Substitutions in a nanobody modelled against an SgcJ/EcaC family oxidoreductase

The target was an SgcJ/EcaC family oxidoreductase from Actinomycetes.

Target sequence: MTALHASTPESVLSLLGTALAEGRPDDAASLYEPDAVFFYAPGTAPKTGRDEIRSALADLVAIHPTMHNDVLRTVVVGDIATVVNAWRIDGTRPDGRPIAMSAVSTDVLRRRADDSWAILIDDPWGVSR

Starting nanobody, numbered sequentially along the chain: EVQLVESGGGLVQPGGSLTLSCAASGSDIDFMSMAWYRQAPGKKRELVAGITIDGRTKYMDSVKGRFTISRDNAKNSVYLQMNSLRAEDTAVYYCAARFLGGSLRPEDMDYWGQGTLVTVSS

Here is the predicted structure of the unmutated complex.
Amino acid sequence: MTALHASTPESVLSLLGTALAEGRPDDAASLYEPDAVFFYAPGTAPKTGRDEIRSALADLVAIHPTMHNDVLRTVVVGDIATVVNAWRIDGTRPDGRPIAMSAVSTDVLRRRADDSWAILIDDPWGVSR
Amino acid sequence: EVQLVESGGGLVQPGGSLTLSCAASGSDIDFMSMAWYRQAPGKKRELVAGITIDGRTKYMDSVKGRFTISRDNAKNSVYLQMNSLRAEDTAVYYCAARFLGGSLRPEDMDYWGQGTLVTVSS
Repeated sequence: MTALHASTPESVLSLLGTALAEGRPDDAASLYEPDAVFFYAPGTAPKTGRDEIRSALADLVAIHPTMHNDVLRTVVVGDIATVVNAWRIDGTRPDGRPIAMSAVSTDVLRRRADDSWAILIDDPWGVSR
Repeated sequence: EVQLVESGGGLVQPGGSLTLSCAASGSDIDFMSMAWYRQAPGKKRELVAGITIDGRTKYMDSVKGRFTISRDNAKNSVYLQMNSLRAEDTAVYYCAARFLGGSLRPEDMDYWGQGTLVTVSS
């Protein structure tokens, strides 16, 4: 088991994208805090806790995603950061048909005791509301 | 925001047919696995039929050969053709959707419609 270390708030998103593209949902889930919330599906209740988040990430891995990030703003105060990110995912359904989606996320990240950053709130749809 | 609206329910005699429709808005069903559930009075909600994001279908045993699920992505709609209806098919029928995933368990569904009543009675 490889422990990921995100040295900046933005690098969490890069590591997440790599883990998803390489089909590694456990590594992707490790970038989330145990008490994190993930607004995976637009307009509905978030996934909470690592088991639910890992399950959502596994579903995302199944479309073979390539994540593209354009970080618009990062604000850091102590151990808390907010990141606004214009993301795009290009992927392939299990039947081979392409799928693409994009939005502007609002994320809250927390610095851990080892100085790595992790996701506390993942809201991929946060700006479009 | 994201809404699923069922229609086509009603009163029908045993042996009859109905087509249920589920119109989605606020999101594209092309990103979703879709399912029909039903709930009779005093019973738990149960899966009737599902069609996954990759187009595979699943049916509960008691409706196989009588019910057909289909989707029309151009109309952002999903349908349940119900033939050879019986009294035990009486229930409120709900449309449900799961974003990106293929699971059809009710606890995994992200969106639910309000339901449409089907009554099979002589």

All structures and outcomes described here were predicted, and none rests on a measurement.

1. The first mutant carried R98T+D110N, both in CDR3, and the modelled interface deteriorated sharply. In the starting binder, R98 formed a salt bridge with target D59 while lying near the like charge of target K47. Binder D110 paired with that lysine, rested against target A41 and made a backbone hydrogen bond to target T44. The mutant could not be placed reliably on the target. Removing both charged partners was a plausible cause, although their shares could not be separated. The starting design remained the incumbent.

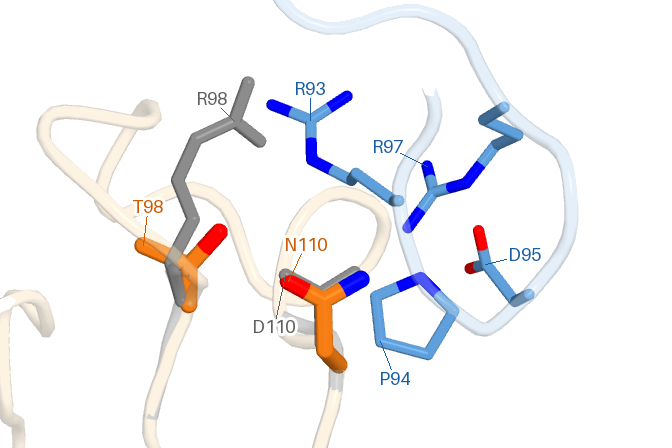
Close-up of R98T+D110N with the previous binder superimposed on the new pose, showing old side chains in gray, new ones in orange and target R93, P94, D95 and R97 in blue. In every panel, a dashed line is a polar contact in that particular model; the text follows the consensus of the predictions, so the two can differ.

2. D110T alone left the modelled interface essentially unchanged. Threonine lay against target T44 but kept neither the hydrogen bond to it nor the contacts with target A41 and K47. Elsewhere, binder L100 reached target L60, and binder D54 parted from target D95. The salt bridge at position 110 therefore seemed dispensable in this setting. The substitution was not retained.

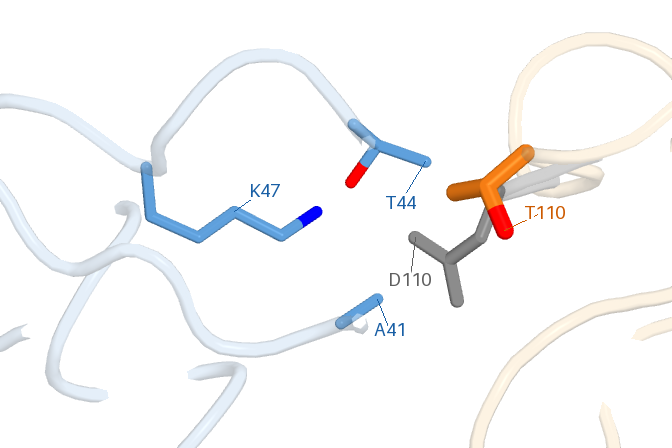
D110T is shown with target A41, T44 and K47.

3. With R98K, the modelled interface improved. Lysine preserved the salt bridge to target D59, and in this model its charge no longer lay close to target K47, although binder F99 lost contact with target M101. A compact ammonium group may fit more easily than a broad guanidinium group where acidic and basic target residues are neighbours. This mutant became the incumbent.

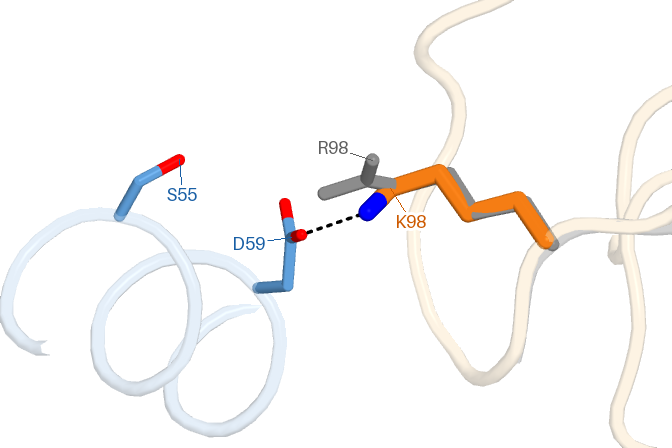
R98K is shown with target S55 and D59.

4. The CDR2 substitution D54A made no appreciable difference to the modelled interface. Aspartate had rested against P94 and D95 in a target loop, whereas alanine reached only the proline. Apparently the carboxylate and the contact with target D95 brought little net benefit. The incumbent kept its aspartate.

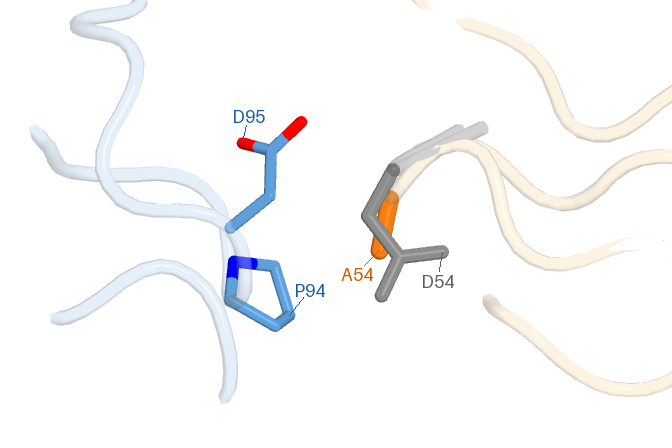
D54A appears with target P94 and D95.

5. F99D+G101A caused a severe deterioration of the modelled interface. In the incumbent's CDR3, F99 nestled against target Y40, A41, P42 and W125, while binder G101 only grazed target D59. No dependable pose emerged for the mutant, which was discarded. Placing a carboxylate against so nonpolar a patch was probably costly, but replacing glycine could also have restricted the shape of the loop.

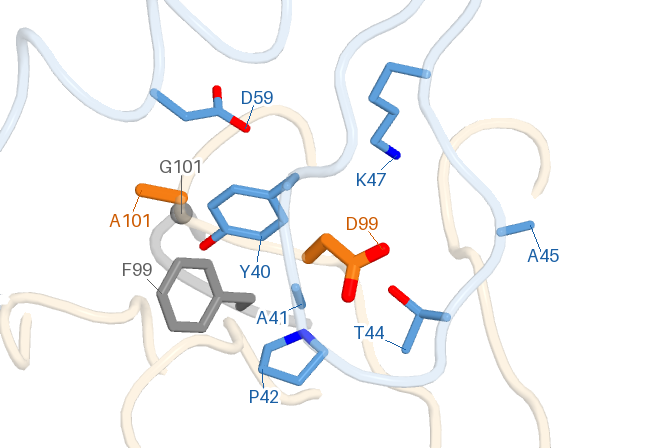
F99D+G101A is drawn with target Y40, A41, P42, T44, A45, K47 and D59.

6. When D54R+Y111F was introduced, the modelled interface deteriorated greatly. Phenylalanine at CDR3 position 111 lay against target P42 and T44 but, lacking a hydroxyl, lost the tyrosine's hydrogen bond to the P42 backbone. Binder R54 kept target P94 and lost D95, as alanine had done without harm. The cost may thus have come from the missing hydrogen bond, from adding positive charge near a target segment containing R93 and R97, or from both. Neither substitution was kept.

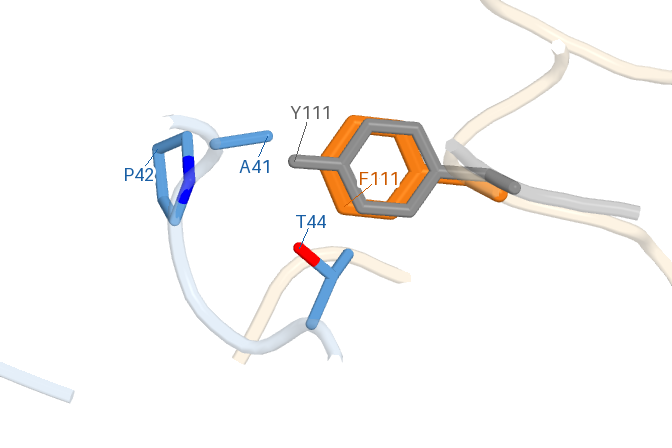
Y111F is shown with target A41, P42 and T44.

7. For D30E+F99I, the modelled interface deteriorated. In CDR1, glutamate kept the salt bridge to target R93 but lost the backbone hydrogen bond to it and the bridge to target R97. Isoleucine at binder position 99 touched target Y40 and A41 without reaching P42 or W125. Although CDR2 gained contacts with target R93 and D95, backbone hydrogen bonds from binder I53 to target R97 and from binder D110 to target T44 disappeared, as did the contact of binder L100 with target Y40. Conserving charge and hydrophobicity seemed insufficient when shapes changed, and the incumbent stood.

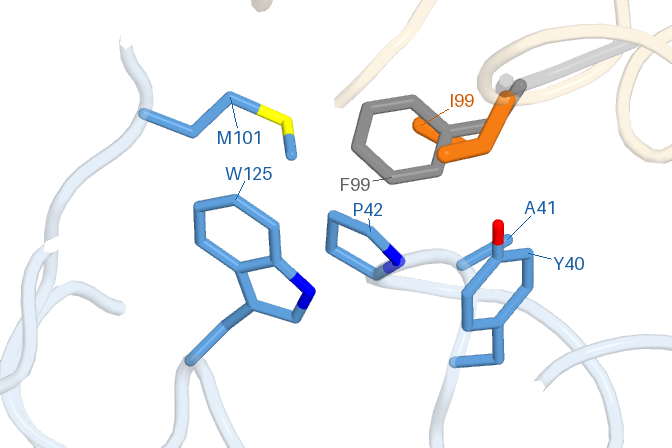
F99I appears with target Y40, A41, P42, M101 and W125.

8. L100R+D110G led to a large deterioration of the modelled interface. Binder L100 had lain against target Y40 and M101, and binder D110 had engaged target A41, T44 and K47. The mutant's placement was too uncertain for new contacts to be assigned. Arginine would be expected to suit the aromatic and methionine surface poorly, while glycine might have loosened CDR3 in a way that threonine had not. The pair was set aside.

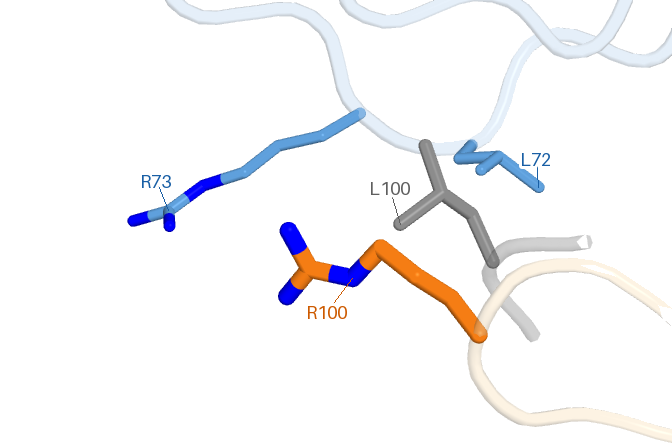
L100R is shown with target L72 and R73, with the previous binder superimposed on the new pose.

9. With D30G+F99Y, the modelled interface deteriorated steeply, and the incumbent was retained. Glycine removed the carboxylate that had paired with target R93 and R97, and tyrosine added a hydroxyl to the ring that had met target Y40, A41, P42 and W125. Lost charge pairing or an awkwardly placed hydroxyl could each have contributed. This mutant gave no trustworthy pose and could not distinguish the two.

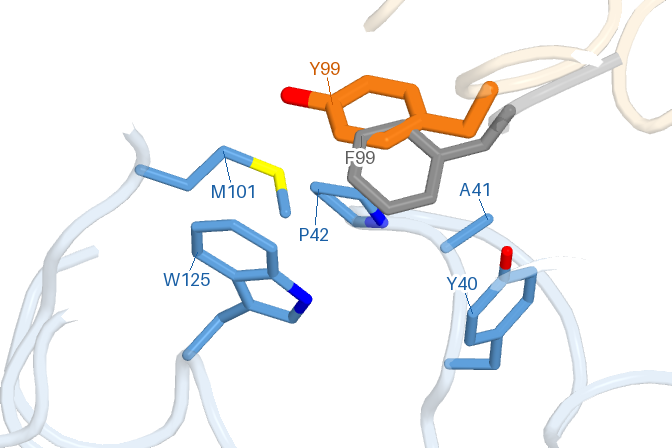
F99Y is drawn with target Y40, A41, P42, M101 and W125.

10. The next mutant combined F31A+D54I, and its modelled interface deteriorated considerably. In CDR1, F31 had rested on I99 in a target strand, whereas alanine merely brushed that residue and target R93. Binder I54 preserved the contacts with target P94 and D95. The backbone hydrogen bonds to target R97 and T44 were lost, although binder F99 regained target M101. The contacts suggested that lost bulk at position 31 was the likelier cause, without excluding the isoleucine. Both substitutions were dropped.

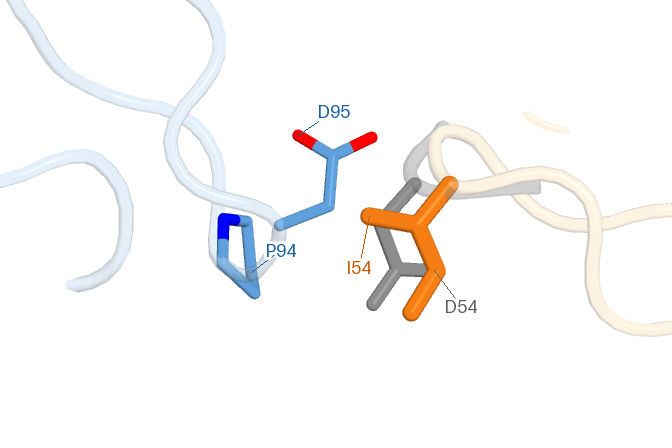
D54I is shown with target P94 and D95.

11. G55Y+L100I improved the modelled interface. Isoleucine kept the leucine's contact with target M101, reached I63 on a target helix, and exchanged packing against target Y40 for a backbone hydrogen bond to it. In CDR2, Y55 lightly touched target R97, where glycine had had no stable partner. Binder F99 recovered target M101, while binder D54 came near the like charge of target D95. The β-branched isoleucine may have seated CDR3 better, though its effect was not isolated. Both substitutions joined R98K in the incumbent.

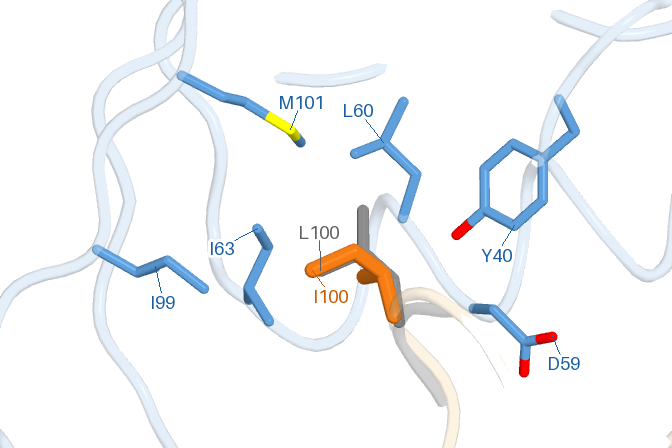
L100I appears with target Y40, D59, L60, I63, I99 and M101.

12. After F31Y+Y55R, the modelled interface was about as good as before. Binder Y31 kept target I99 and traded contact with target M101 for a hydrogen bond to the backbone of target A100. Binder R55 brought positive charge close to target R97. Meanwhile, binder D30 regained a salt bridge to that arginine, which had lapsed in the incumbent, and the close approach of binder D54 to the charge of target D95 was relieved. Gains and losses may have cancelled, and the incumbent stayed.

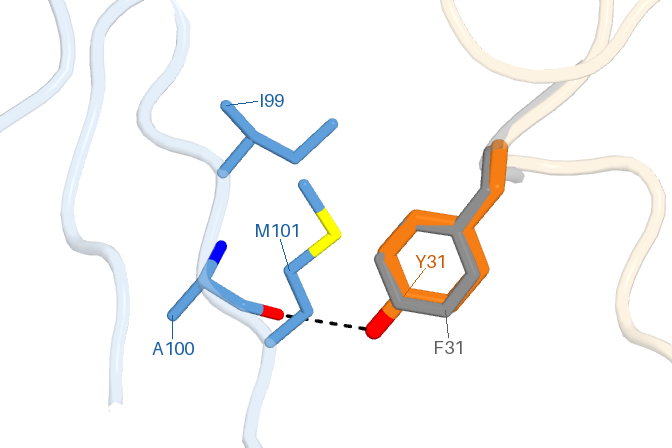
F31Y is shown with target I99, A100 and M101.

13. The single substitution F99M made the modelled interface deteriorate sharply. Methionine still touched target Y40, A41, P42 and W125, losing only M101, but backbone hydrogen bonds from binder I100 to target Y40 and from binder D110 to target T44 also vanished. A flat, rigid ring thus appeared to brace the surrounding loop in a way that a flexible hydrophobic chain could not, consistent with the earlier mutant bearing isoleucine here. Phenylalanine was kept.

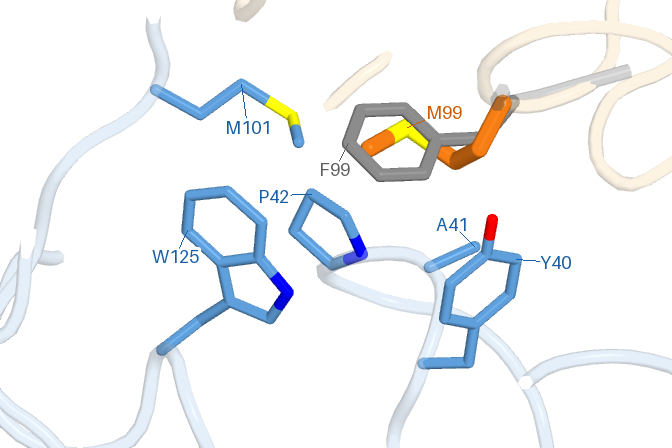
F99M is drawn with target Y40, A41, P42, M101 and W125.

14. I100L+Y111M produced a deterioration of the modelled interface. The restored leucine met target L60 and M101, giving up target I63 and the hydrogen bond to target Y40. Binder M111 stayed against target T44 but lacked the bond to the backbone of target P42, and binder D110 lost its bond to T44. Either substitution could have been responsible, although both mutants replacing Y111 had now lost the same hydrogen bond and fared worse. The incumbent was unchanged.

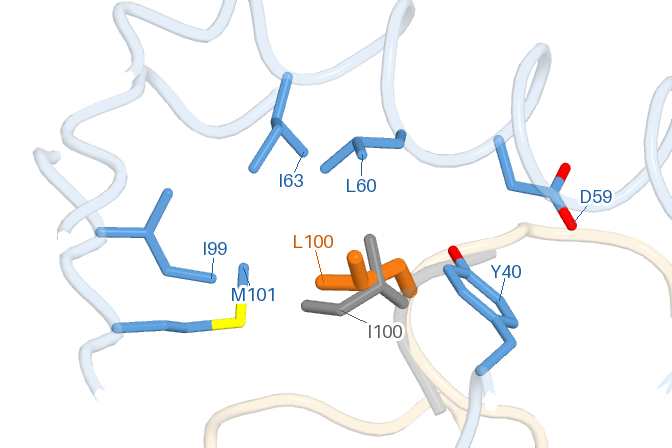
I100L is shown with target Y40, D59, L60, I63, I99 and M101.

15. With I53F+D54Y in CDR2, the modelled interface improved. Binder F53 retained the isoleucine's backbone hydrogen bonds to target R93 and R97 and added packing against target I63, R93 and I99. Binder Y54 still lay on target P94 and D95, now without a like charge beside the latter, and binder I100 gained packing against target Y40. Broader nonpolar contact and relief of repulsion were both plausible contributors. The pair was carried into the incumbent.

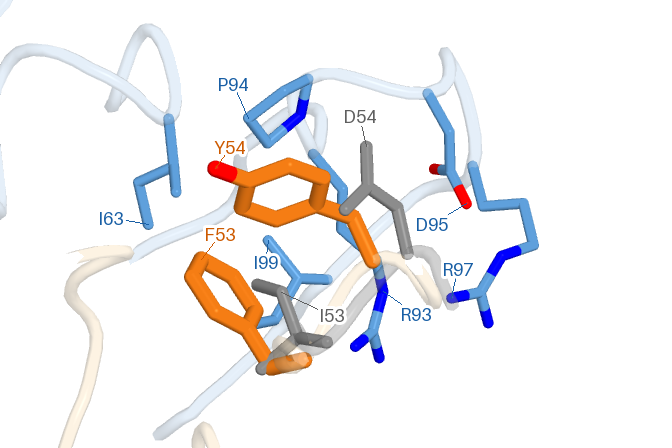
I53F+D54Y appears with target I63, R93, P94, D95, R97 and I99.

16. Y55F+K98A brought a severe deterioration of the modelled interface. In the incumbent, Y55 now rested on target R97, and K98 bridged to target D59 despite lying near target K47 in this model. The mutant had no credible placement and was rejected. Both mutants lacking a positive charge at position 98 had ended this way, which suggested that the bridge mattered, although each carried a second substitution.

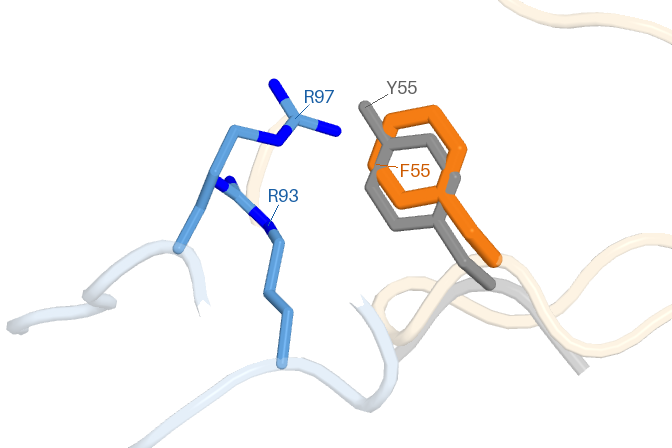
Y55F is shown with target R93 and R97, with the previous binder superimposed on the new pose.

17. Under F31K+F99Y, the modelled interface held roughly steady. Binder K31 maintained the contacts with target I99 and M101, presumably through its long aliphatic stem, and hydrogen-bonded to the backbone of target A100. Binder Y99 kept target Y40, A41, P42 and W125 but lost M101, while binder I100 lost its packing against target Y40. The tolerance of tyrosine here pointed to D30G as the likelier liability in mutant 9, though the backgrounds differed. Neither substitution was adopted.

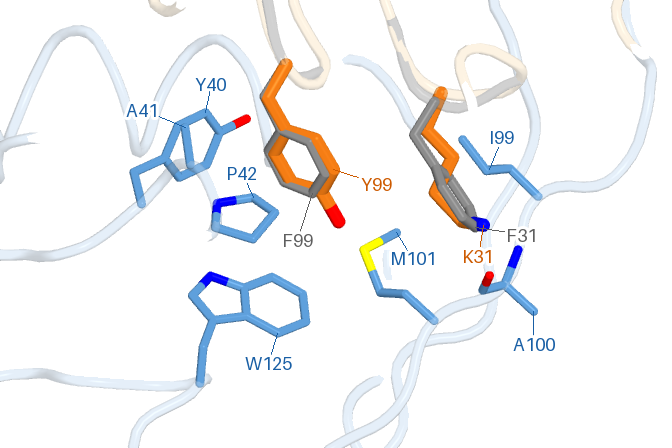
F31K+F99Y is drawn with target Y40, A41, P42, I99, A100, M101 and W125.

The best design overall was mutant 15, which differed from the start by I53F+D54Y+G55Y+R98K+L100I. Its modelled interface was greatly improved over the starting one and was predicted with confidence.

Final sequence: EVQLVESGGGLVQPGGSLTLSCAASGSDIDFMSMAWYRQAPGKKRELVAGITFYYRTKYMDSVKGRFTISRDNAKNSVYLQMNSLRAEDTAVYYCAAKFIGGSLRPEDMDYWGQGTLVTVSS

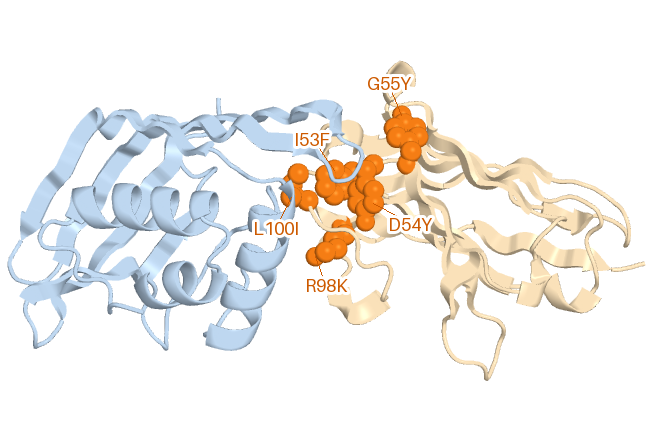
The whole final complex is shown with the target in pale blue, the binder in pale orange and the side chains that differ from the start as orange spheres.

Taken together, the predictions favored a CDR3 with a hydrophobic centre and polar anchors. An aromatic ring at binder position 99 suited the target patch of Y40, A41, P42 and W125, and the best design placed isoleucine at position 100 against target Y40, I63 and M101. Lysine was preferred to arginine at position 98 as the partner of target D59. Tyrosine was favored at position 111, probably for its hydrogen bond to the backbone of target P42, whereas position 110 accepted threonine in place of aspartate.

In CDR1 and CDR2, the predictions favored aspartate at position 30 opposite target R93, and a side chain at position 31 long enough to cover target I99, whether phenylalanine, tyrosine or lysine. Aromatic residues at positions 53 to 55 suited the target segment from R93 to I99, although that evidence came from paired substitutions. The clearest change to avoid was replacing the ring at position 99 with a nonaromatic chain. Paired substitutions also counted, less decisively, against neutralizing position 98, charging position 100, shortening position 31, replacing D30 or Y111, and placing arginine or isoleucine at position 54 of the binder.